The target was MepB, a protein from Bacilli.

Target sequence: MTKHLQNMQSLDLVKELLQVNHSNTSIEIKTEPWNADYEAFRCELNGQTYMSRRAHKTPKKRGYFFAMWCKDDDNNNRPYQDAEFPMFLVVNVIDGQRFGQFVFPREVLVKQHIISTTSHKGKMALRVYPTWEEDLNPSAAKTQHWQDKYFTNLTIE

Starting binder sequence: DIDLDDDDDDTFDNEESMIREIAKQLFYALQEGNEPALSFLIFVVKEMSPSQRSRVISLLRQLLAAQ

Backbone model:
């Protein structure tokens, strides 16, 4: 395990997911005004589009947190809308020696009311629960259950 | 008005739930001297609107005063 992975890591995890590091394929990365501790960016490869975030541990709570908002024309925060959202959301979890990655298809974000449609308003943030999170309250356990379908544990034991 | 013992799942269905959560997390991070959490939460607050920041500060003051 190296310190460099912890300092630069969500881009490296996404490149590994897309197998960029093992091919001559170039990938278009567009950073967002969010940077550093969010590690926010978008990318596209082979006609598939991705949004990437790094989720962070917060005090007193299980799981990992990240903001799920964007700016409207008046520079106010709002949830993302389905029509504007990439095909996948990648949520990277990098926590000491533990590494994990969620890859959520857009339709799952719609189903879970995470992004807005004409029939419902999306969310301003999301908490993700890797499989290593234990002793969850019932509501968080329900959330972990559906999220697990999209989770890959990348921890090297 | 803000309850530290609230056991709600973090649904973030509306702006108020986000604001309350950020205020709680700032409060705990400050109490613990948790620099990584503070650094991250500062980014979240920085991207809020001025009115959202004012509400976070108001709730944080309320939490500190209840000490």
């Amino acid at each position: 395990m190296t310190k460099h992975l912890q300092n630069m890591q969500s881009l490296d995890l996404v490149k590994e997911l897309l197998q960029v590091n093992h091919s001559n394929t170039s990938i278009e990365i567009k950073t967002e005004p969010w940077n550093a501790d969010y590690e926010a960016f978008r990318c596209e490869l082979n006609g598939q589009t991705y949004m990437s975030r790094r989720a962070h541990k917060t005090p007193k709570k299980r799981g990992y947190f990240f903001a799920m908002w964007c700016k409207d024309d008046d520079n106010n925060n709002r949830p993302y809308q389905d029509a504007e959202f990439p095909m996948f959301l990648v949520v990277n979890v990098i926590d000491g020696q533990r590494f994990g990655q969620f890859v959520f298809p857009r339709e799952v974000l719609v189903k879970q009311h995470i992004i807005s449609t004409t029939s419902h308003k999306g969310k301003m943030a999301l908490r993700v629960y890797p499989t290593w999170e234990e002793d969850l309250n019932p509501s968080a356990a329900k959330t972990q259950h559906w999220q697990d379908k999209y989770f890959t544990n990348l921890t090297i034991e | 008005d803000i309850d530290l013992d609230d056991d709600d799942d973090d649904t973030f269905d509306n702006e108020e739930s986000m604001i309350r959560e950020i205020a709680k997390q700032l409060f705990y991070a400050l109490q613990e001297g948790n620099e990584p959490a503070l650094s991250f939460l500062i980014f979240v607050v920085k991207e809020m609107s001025p009115s959202q920041r004012s509400r976070v500060i108001s709730l944080l003051r309320q939490l500190l005063a209840a000490q």

All structures and outcomes described here were predicted by computation, and none was measured in an experiment.

## Design 1

The binder mutations F12->L + M18->F + M48->Y + S49->L were predicted to be very harmful relative to the starting design. Originally, binder F12 and M18 shared a largely hydrophobic patch around target F65 and A125, with M18 also reaching target A67, W69 and M124. Binder M48 rested against target W69, while S49 lay at the fringe. The mutant could not be placed reliably on the target. Reshaping several nonpolar side chains at once may have spoiled their fit, and the starting design remained the running best.

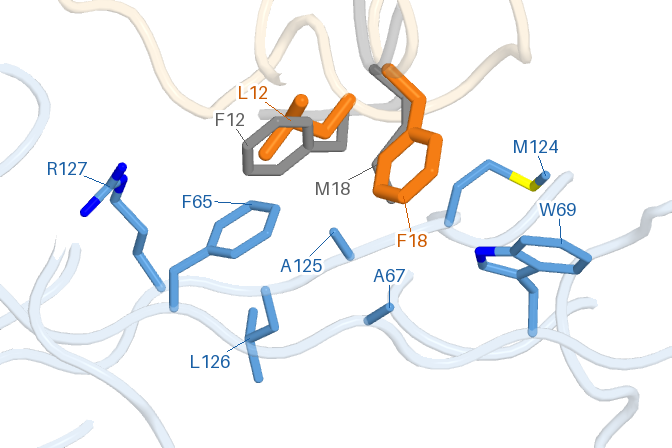
M18->F and F12->L are shown near target F65, W69, M124 and A125, with old side chains in gray, new ones in orange and target residues in blue. Throughout, dashed lines are the polar contacts of just the one model drawn; a bond that most other predictions lack is treated as absent in the text.

## Design 2

E47->G was expected to help, and this design became the running best. The glutamate, in the binder's second helix, had leaned on target W34 while its backbone hydrogen-bonded to target K71 and N77. Glycine kept those bonds but gave up the W34 contact, and binder F40 lost touch with target Y38. The contacts therefore did not explain the gain, although removing a charge from beside an aromatic ring may have lowered the cost of shedding water.

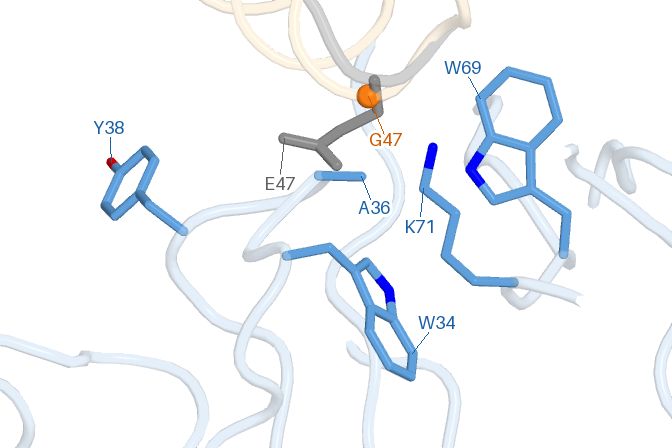
E47->G is shown with target W34, Y38, W69 and K71.

## Design 3

For D8->N + D10->I + N14->R, the predicted effect was strongly negative. In the binder's N-terminal loop, D10 had formed salt bridges with target K61 and R127, whereas binder D8 and N14 only grazed the surface. No dependable binding mode emerged for the mutant. Isoleucine cannot form a salt bridge, and the set as a whole made the loop less negative beside a basic patch, either of which could have contributed.

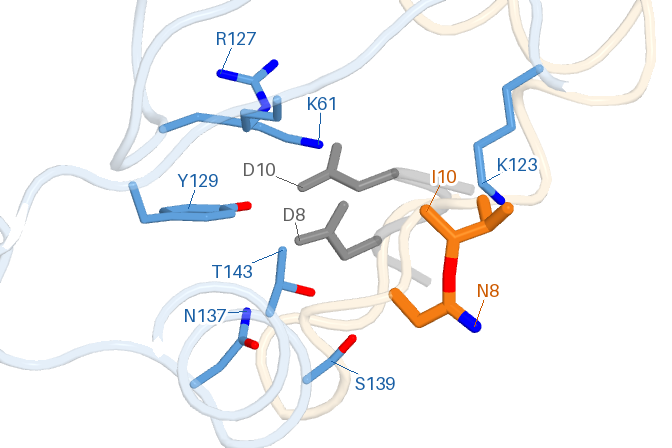
D10->I and D8->N are shown near target K61 and R127, with the variant laid onto the earlier design's pose.

## Design 4

Q25->L + Y28->W + P50->E was predicted to boost binding, and all three mutations were carried forward. On the binder's first helix, leucine kept the glutamine's contact with target T58, while tryptophan covered target P59 and K60, as tyrosine had, and extended to K61. Binder position 50 made no lasting contact in either form.

Elsewhere, binder F40 regained target Y38 and binder F43 reached target N35. Against this, binder M18 lost target A67, binder Q52 lost its hydrogen bond to target N77, and binder K24 approached the like-charged target K61. A larger nonpolar surface plausibly suited the proline ring and lysine stems of this target loop, though no mutation was tested alone.

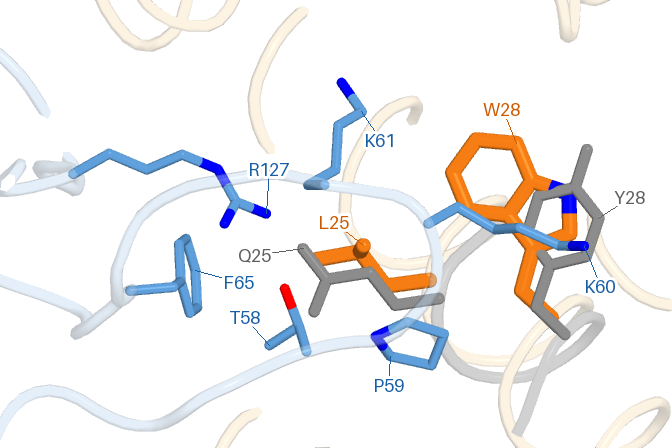
Q25->L and Y28->W are shown beside target T58, P59, K60 and K61.

## Design 5

The combination D13->Q + S39->Y + F40->H + S49->Y was expected to hurt considerably. Binder F40 had sat among target Y38, H56 and F65; histidine stayed with Y38 and H56 but no longer met F65. The serines' backbone hydrogen bonds to target Y38 and N77 gave way to tyrosine contacts with target D37 and N76, respectively, and binder Q13 settled against target K123. Binder F43 also lost target Y38. A more polar ring in the aromatic cluster was one likely cost, and the lost hydrogen bonds another.

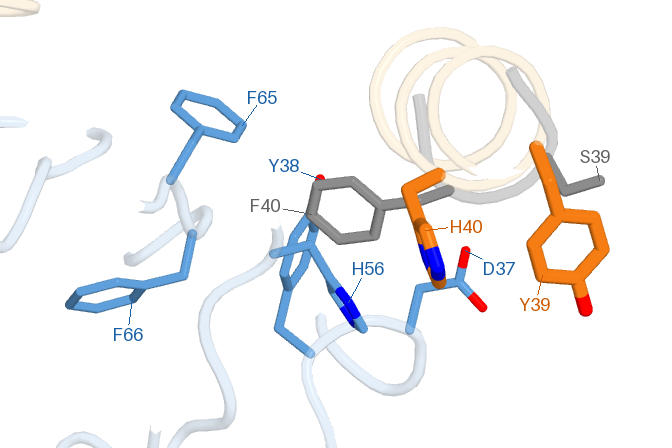
F40->H and S39->Y are shown with target D37, Y38, H56 and F65.

## Design 6

D9->N + D13->S + E21->L + F40->E was predicted to diminish binding sharply. In the running best, binder D9 and E21 both paired with target K61 and R127, binder F40 occupied the aromatic cluster, and D13 was peripheral. The mutant's position on the target was too uncertain to assign new contacts. It had lost carboxylates where the target offered positive partners and gained one among aromatic rings, and both changes probably counted against it.

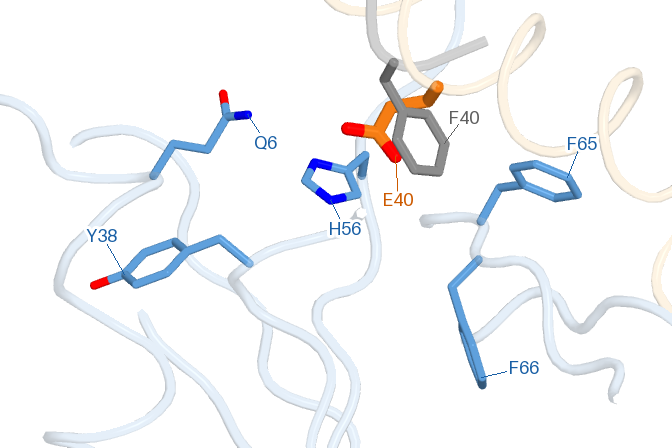
F40->E is shown among target Y38, H56, F65 and F66.

## Design 7

A large negative effect was predicted for D7->N + E32->K + V44->E + Q52->E. Binder V44 had lain against target W69, but glutamate instead hydrogen-bonded to target Y38, which binder F43 no longer touched. At binder position 32, a salt bridge to target K60 became a contact between lysines. Binder N7 lacked the aspartate's hydrogen bonds to target N137, and position 52 remained marginal. Replacing a nonpolar partner of the target tryptophan with a charge may have mattered, but could not be separated from the other losses.

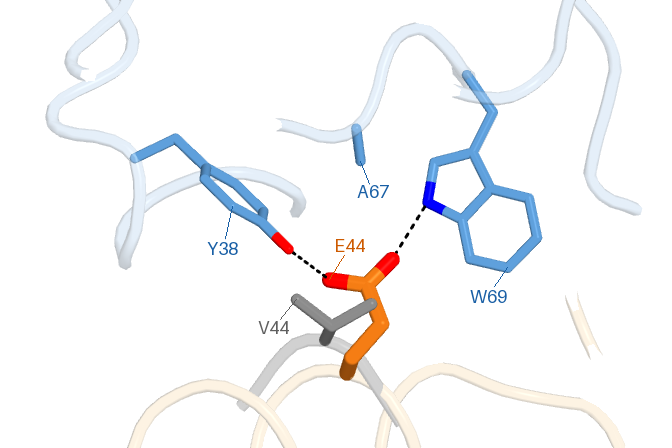
V44->E is shown with target Y38, A67 and W69.

## Design 8

M18->F + W28->F + F43->E was predicted to be harmful. Each new side chain reached less of the target than its predecessor. Binder F18 kept target W69, M124 and A125 but lost F65; binder F28 kept target P59 and K60 but lost K61; and binder E43 kept target Y38 but lost N35 and D37. The pattern suggested that a flexible methionine and broad aromatic rings fitted these sites better.

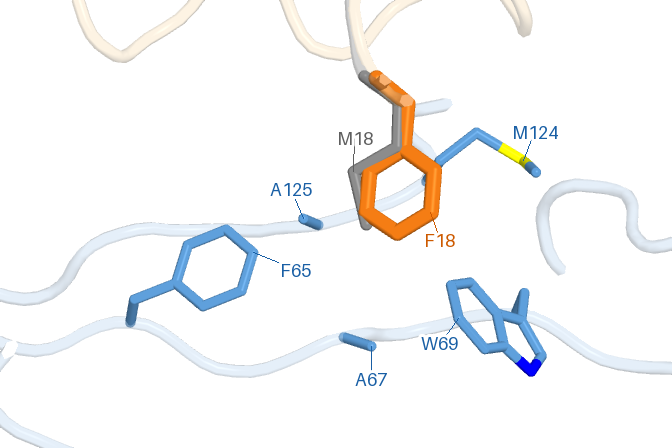
M18->F is shown with target F65, W69, M124 and A125.

## Design 9

On its own, D8->E was predicted to be harmless but to bring no benefit, so the running best was unchanged. The aspartate had no persistent partner, and the longer glutamate merely brushed target K61. Binder S49 lost its backbone hydrogen bond to target N77 without an evident penalty. Such an outcome was consistent with a swap that preserved charge at a loosely engaged position.

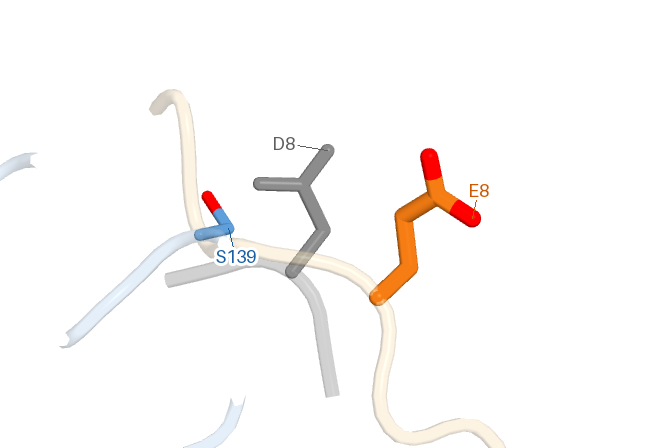
D8->E is shown with target S139.

## Design 10

D8->E + F12->L + E21->K + F43->L was expected to hurt severely. No trustworthy complex was obtained, leaving only the former contacts to interpret. Binder E21 had formed salt bridges with target K61 and R127, which a lysine would tend to repel. The leucines removed rings that had met target F65 and A125 (from binder F12) and target N35, D37 and Y38 (from binder F43). Since D8->E alone had been neutral, the cause probably lay among these other mutations.

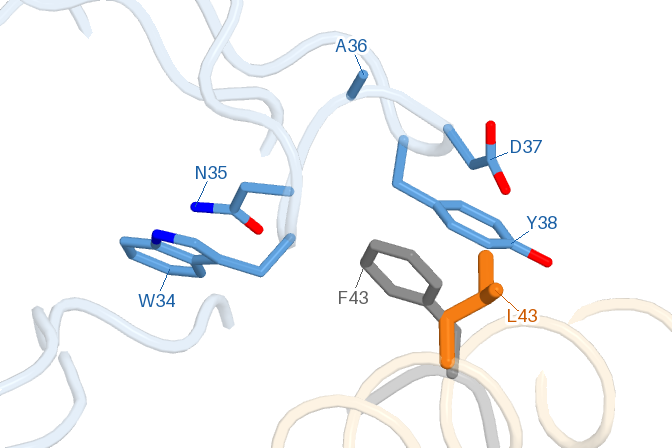
F43->L is shown near target N35, D37 and Y38, with the variant superposed on the earlier design's pose.

## Design 11

The predicted effect of D6->P + D8->E + E15->P + S49->N was positive, and the design became the running best. Where binder D6 had only skimmed target K61, proline lay against target K60 and made a backbone hydrogen bond to K61, as did binder E8. At binder position 15, previously unengaged, proline met target M124. Binder N49 exchanged the serine's backbone bond to target N77 for hydrogen bonds to target N76 and the backbone of N75.

Binder E32 lost its salt bridge to target K60, while binder K24 no longer sat close to target K61. Besides adding contacts, the prolines may have helped by restricting the backbone in the loop and near the start of the first helix.

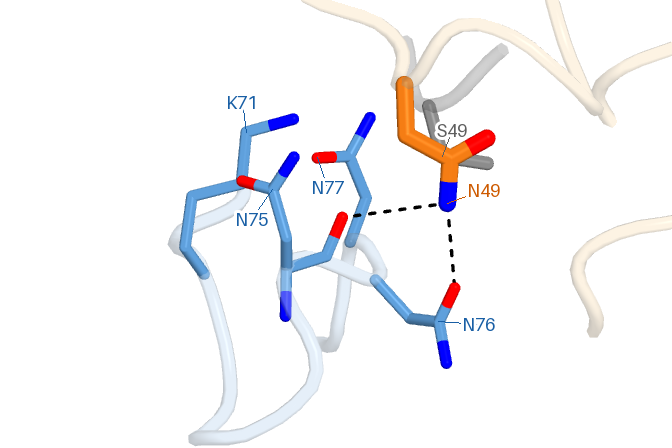
S49->N is shown with target K71, N75, N76 and N77.

## Design 12

E8->D + D9->N + P15->V + M18->H was predicted to diminish binding. Binder D8 and V15 preserved their predecessors' contacts, and binder N9 gained a hydrogen bond to target S139. Histidine, however, retained only target M124 from the methionine's contacts, losing W69 and A125, and binder V44 also parted from target W69. New salt bridges from binder D13 and E21 to target K123 and R127, respectively, apparently did not make up for the thinner hydrophobic contact.

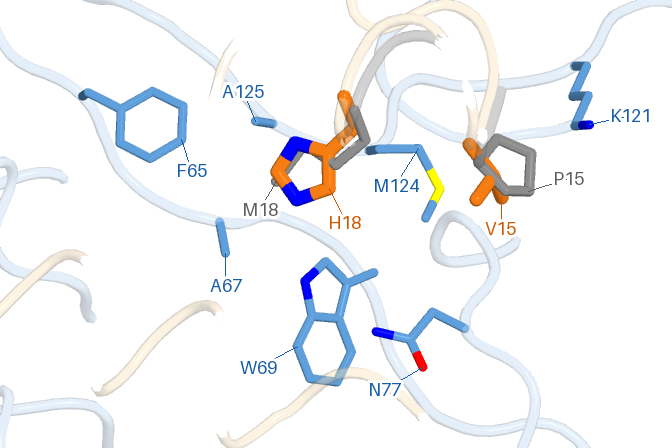
M18->H and P15->V are shown near target W69, M124 and A125.

## Design 13

D3->S + S17->G + Q52->M was predicted to be helpful, and all three mutations entered the running best. Binder positions 3 and 17 had no stable contact with the target before or after. In the third helix, Q52 had scarcely reached target N77, whereas methionine lay against both N77 and W69. Binder F12 also gained target L126, and binder N49 added a backbone hydrogen bond to target N77. Fuller nonpolar coverage of the target tryptophan was the most direct explanation, although Q52->M was not isolated.

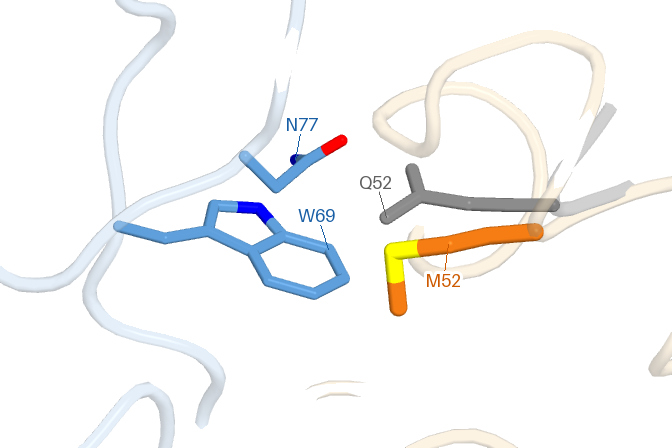
Q52->M is shown beside target W69 and N77.

## Design 14

With P6->D + A37->W + F40->P, the predicted effect was markedly negative. Aspartate gave up the hold of binder P6 on target K60 and K61. Binder W37 added target T58 to the alanine's contact with P59, but binder P40 fell short of target F65, and binder M52 lost target W69. Proline within the second helix probably distorted the backbone as well as removing an aromatic ring from the cluster.

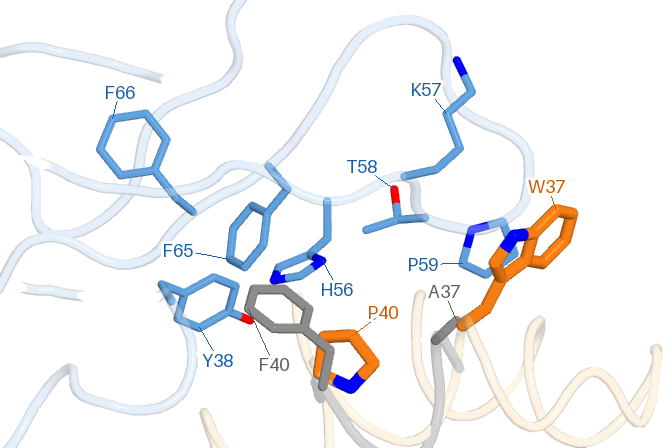
F40->P and A37->W are shown with target Y38, H56, T58, P59 and F65.

## Design 15

The mutations P6->D + E8->D + N49->D were expected to hurt. Binder positions 6 and 8 lost their backbone hydrogen bonds to target K61, and binder D7 lost its bond to target N137. The salt bridges to target K61 and R127 passed from binder D10 to binder E21. Binder D49 bonded to target N77 but lacked the asparagine's hydrogen bonds to target N75 and N76. Extra negative charge thus seemed a poor substitute for a well-seated loop and an amide able to donate hydrogen bonds.

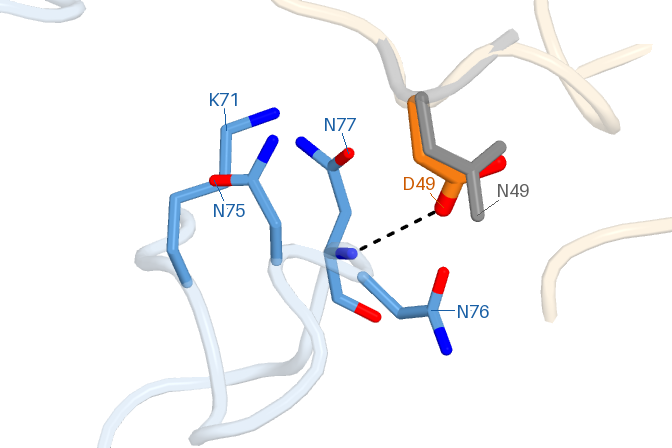
N49->D is shown with target K71, N75, N76 and N77.

## Design 16

D1->E + D9->P + I19->V + R61->E was expected neither to help nor to hurt, and was not carried forward. Binder positions 1, 19 and 61 had no sustained contact with the target in either form, and proline removed only the glancing contacts of binder D9 with target N137 and S139. Binder M52 lost target W69 with little predicted consequence, which cautioned against giving that single contact too much weight.

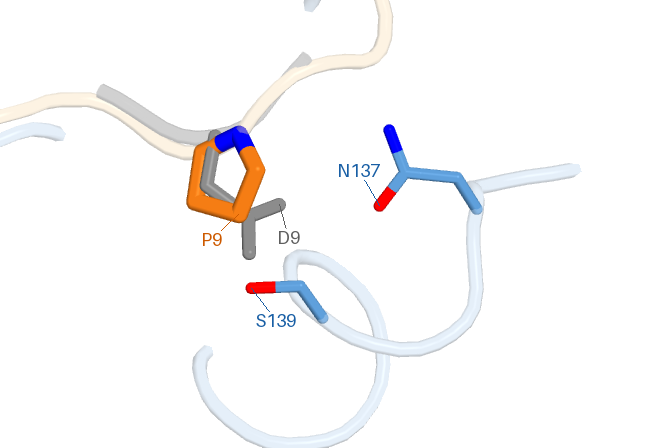
D9->P is shown near target N137 and S139.

## Design 17

D10->E + E32->V + M48->Y was predicted to be highly harmful. Binder D10 had paired with target K61 and R127, binder E32 had touched target P59, and binder M48 had rested on target W69. The mutant yielded no credible bound arrangement. A longer acid may have misplaced the salt bridges, or a rigid tyrosine may have fitted poorly against the tryptophan. M48->Y had also appeared in design 1, but never alone.

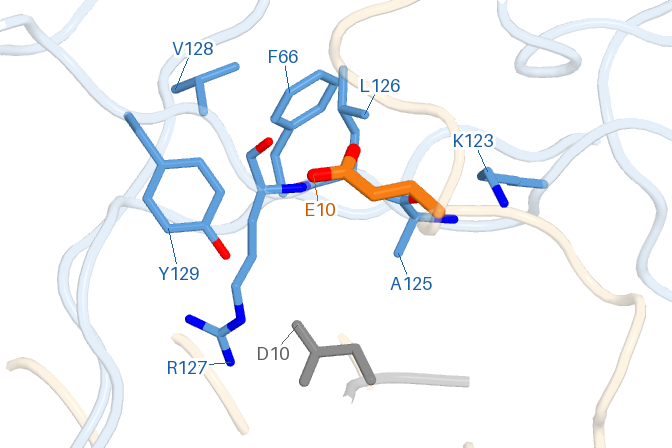
D10->E is shown near target K123, R127 and Y129, with the variant overlaid on the earlier design's pose.

## The resulting binder

Design 13 was the best overall, with a confidently modelled interface and predicted binding far better than that of the starting design. It carried D3->S + D6->P + D8->E + E15->P + S17->G + Q25->L + Y28->W + E47->G + S49->N + P50->E + Q52->M.

Final binder sequence: DISLDPDEDDTFDNPEGMIREIAKLLFWALQEGNEPALSFLIFVVKGMNESMRSRVISLLRQLLAAQ

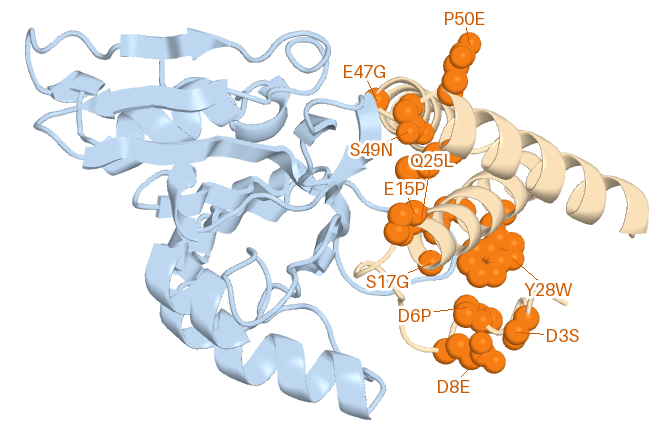
The whole final complex is shown with the target in pale blue, the binder in pale orange and the side chains that differ from the start as orange spheres.

Because most mutations came in groups, preferences at individual positions remained inferences. The predictions favored a nonpolar center over target F65, W69, M124 and A125, supplied by binder F12, I22 and V44 and by flexible methionines at 18, 48 and perhaps 52. Alongside it, they favored phenylalanines at binder positions 40 and 43 against target Y38, and leucine at 25 and tryptophan at 28 along the target loop from T58 to K61.

At the edges, the preferred binder had aspartate at 10 facing target K61 and R127, prolines at 6 and 15, glycine at 47, and asparagine at 49 to bond with target N75 through N77. The predictions disfavored designs that put polar or charged residues at binder positions 18, 40, 43 or 44, aromatic rings in place of M18 or M48, or proline at 40, as well as those that stripped the acids facing the target's basic patch.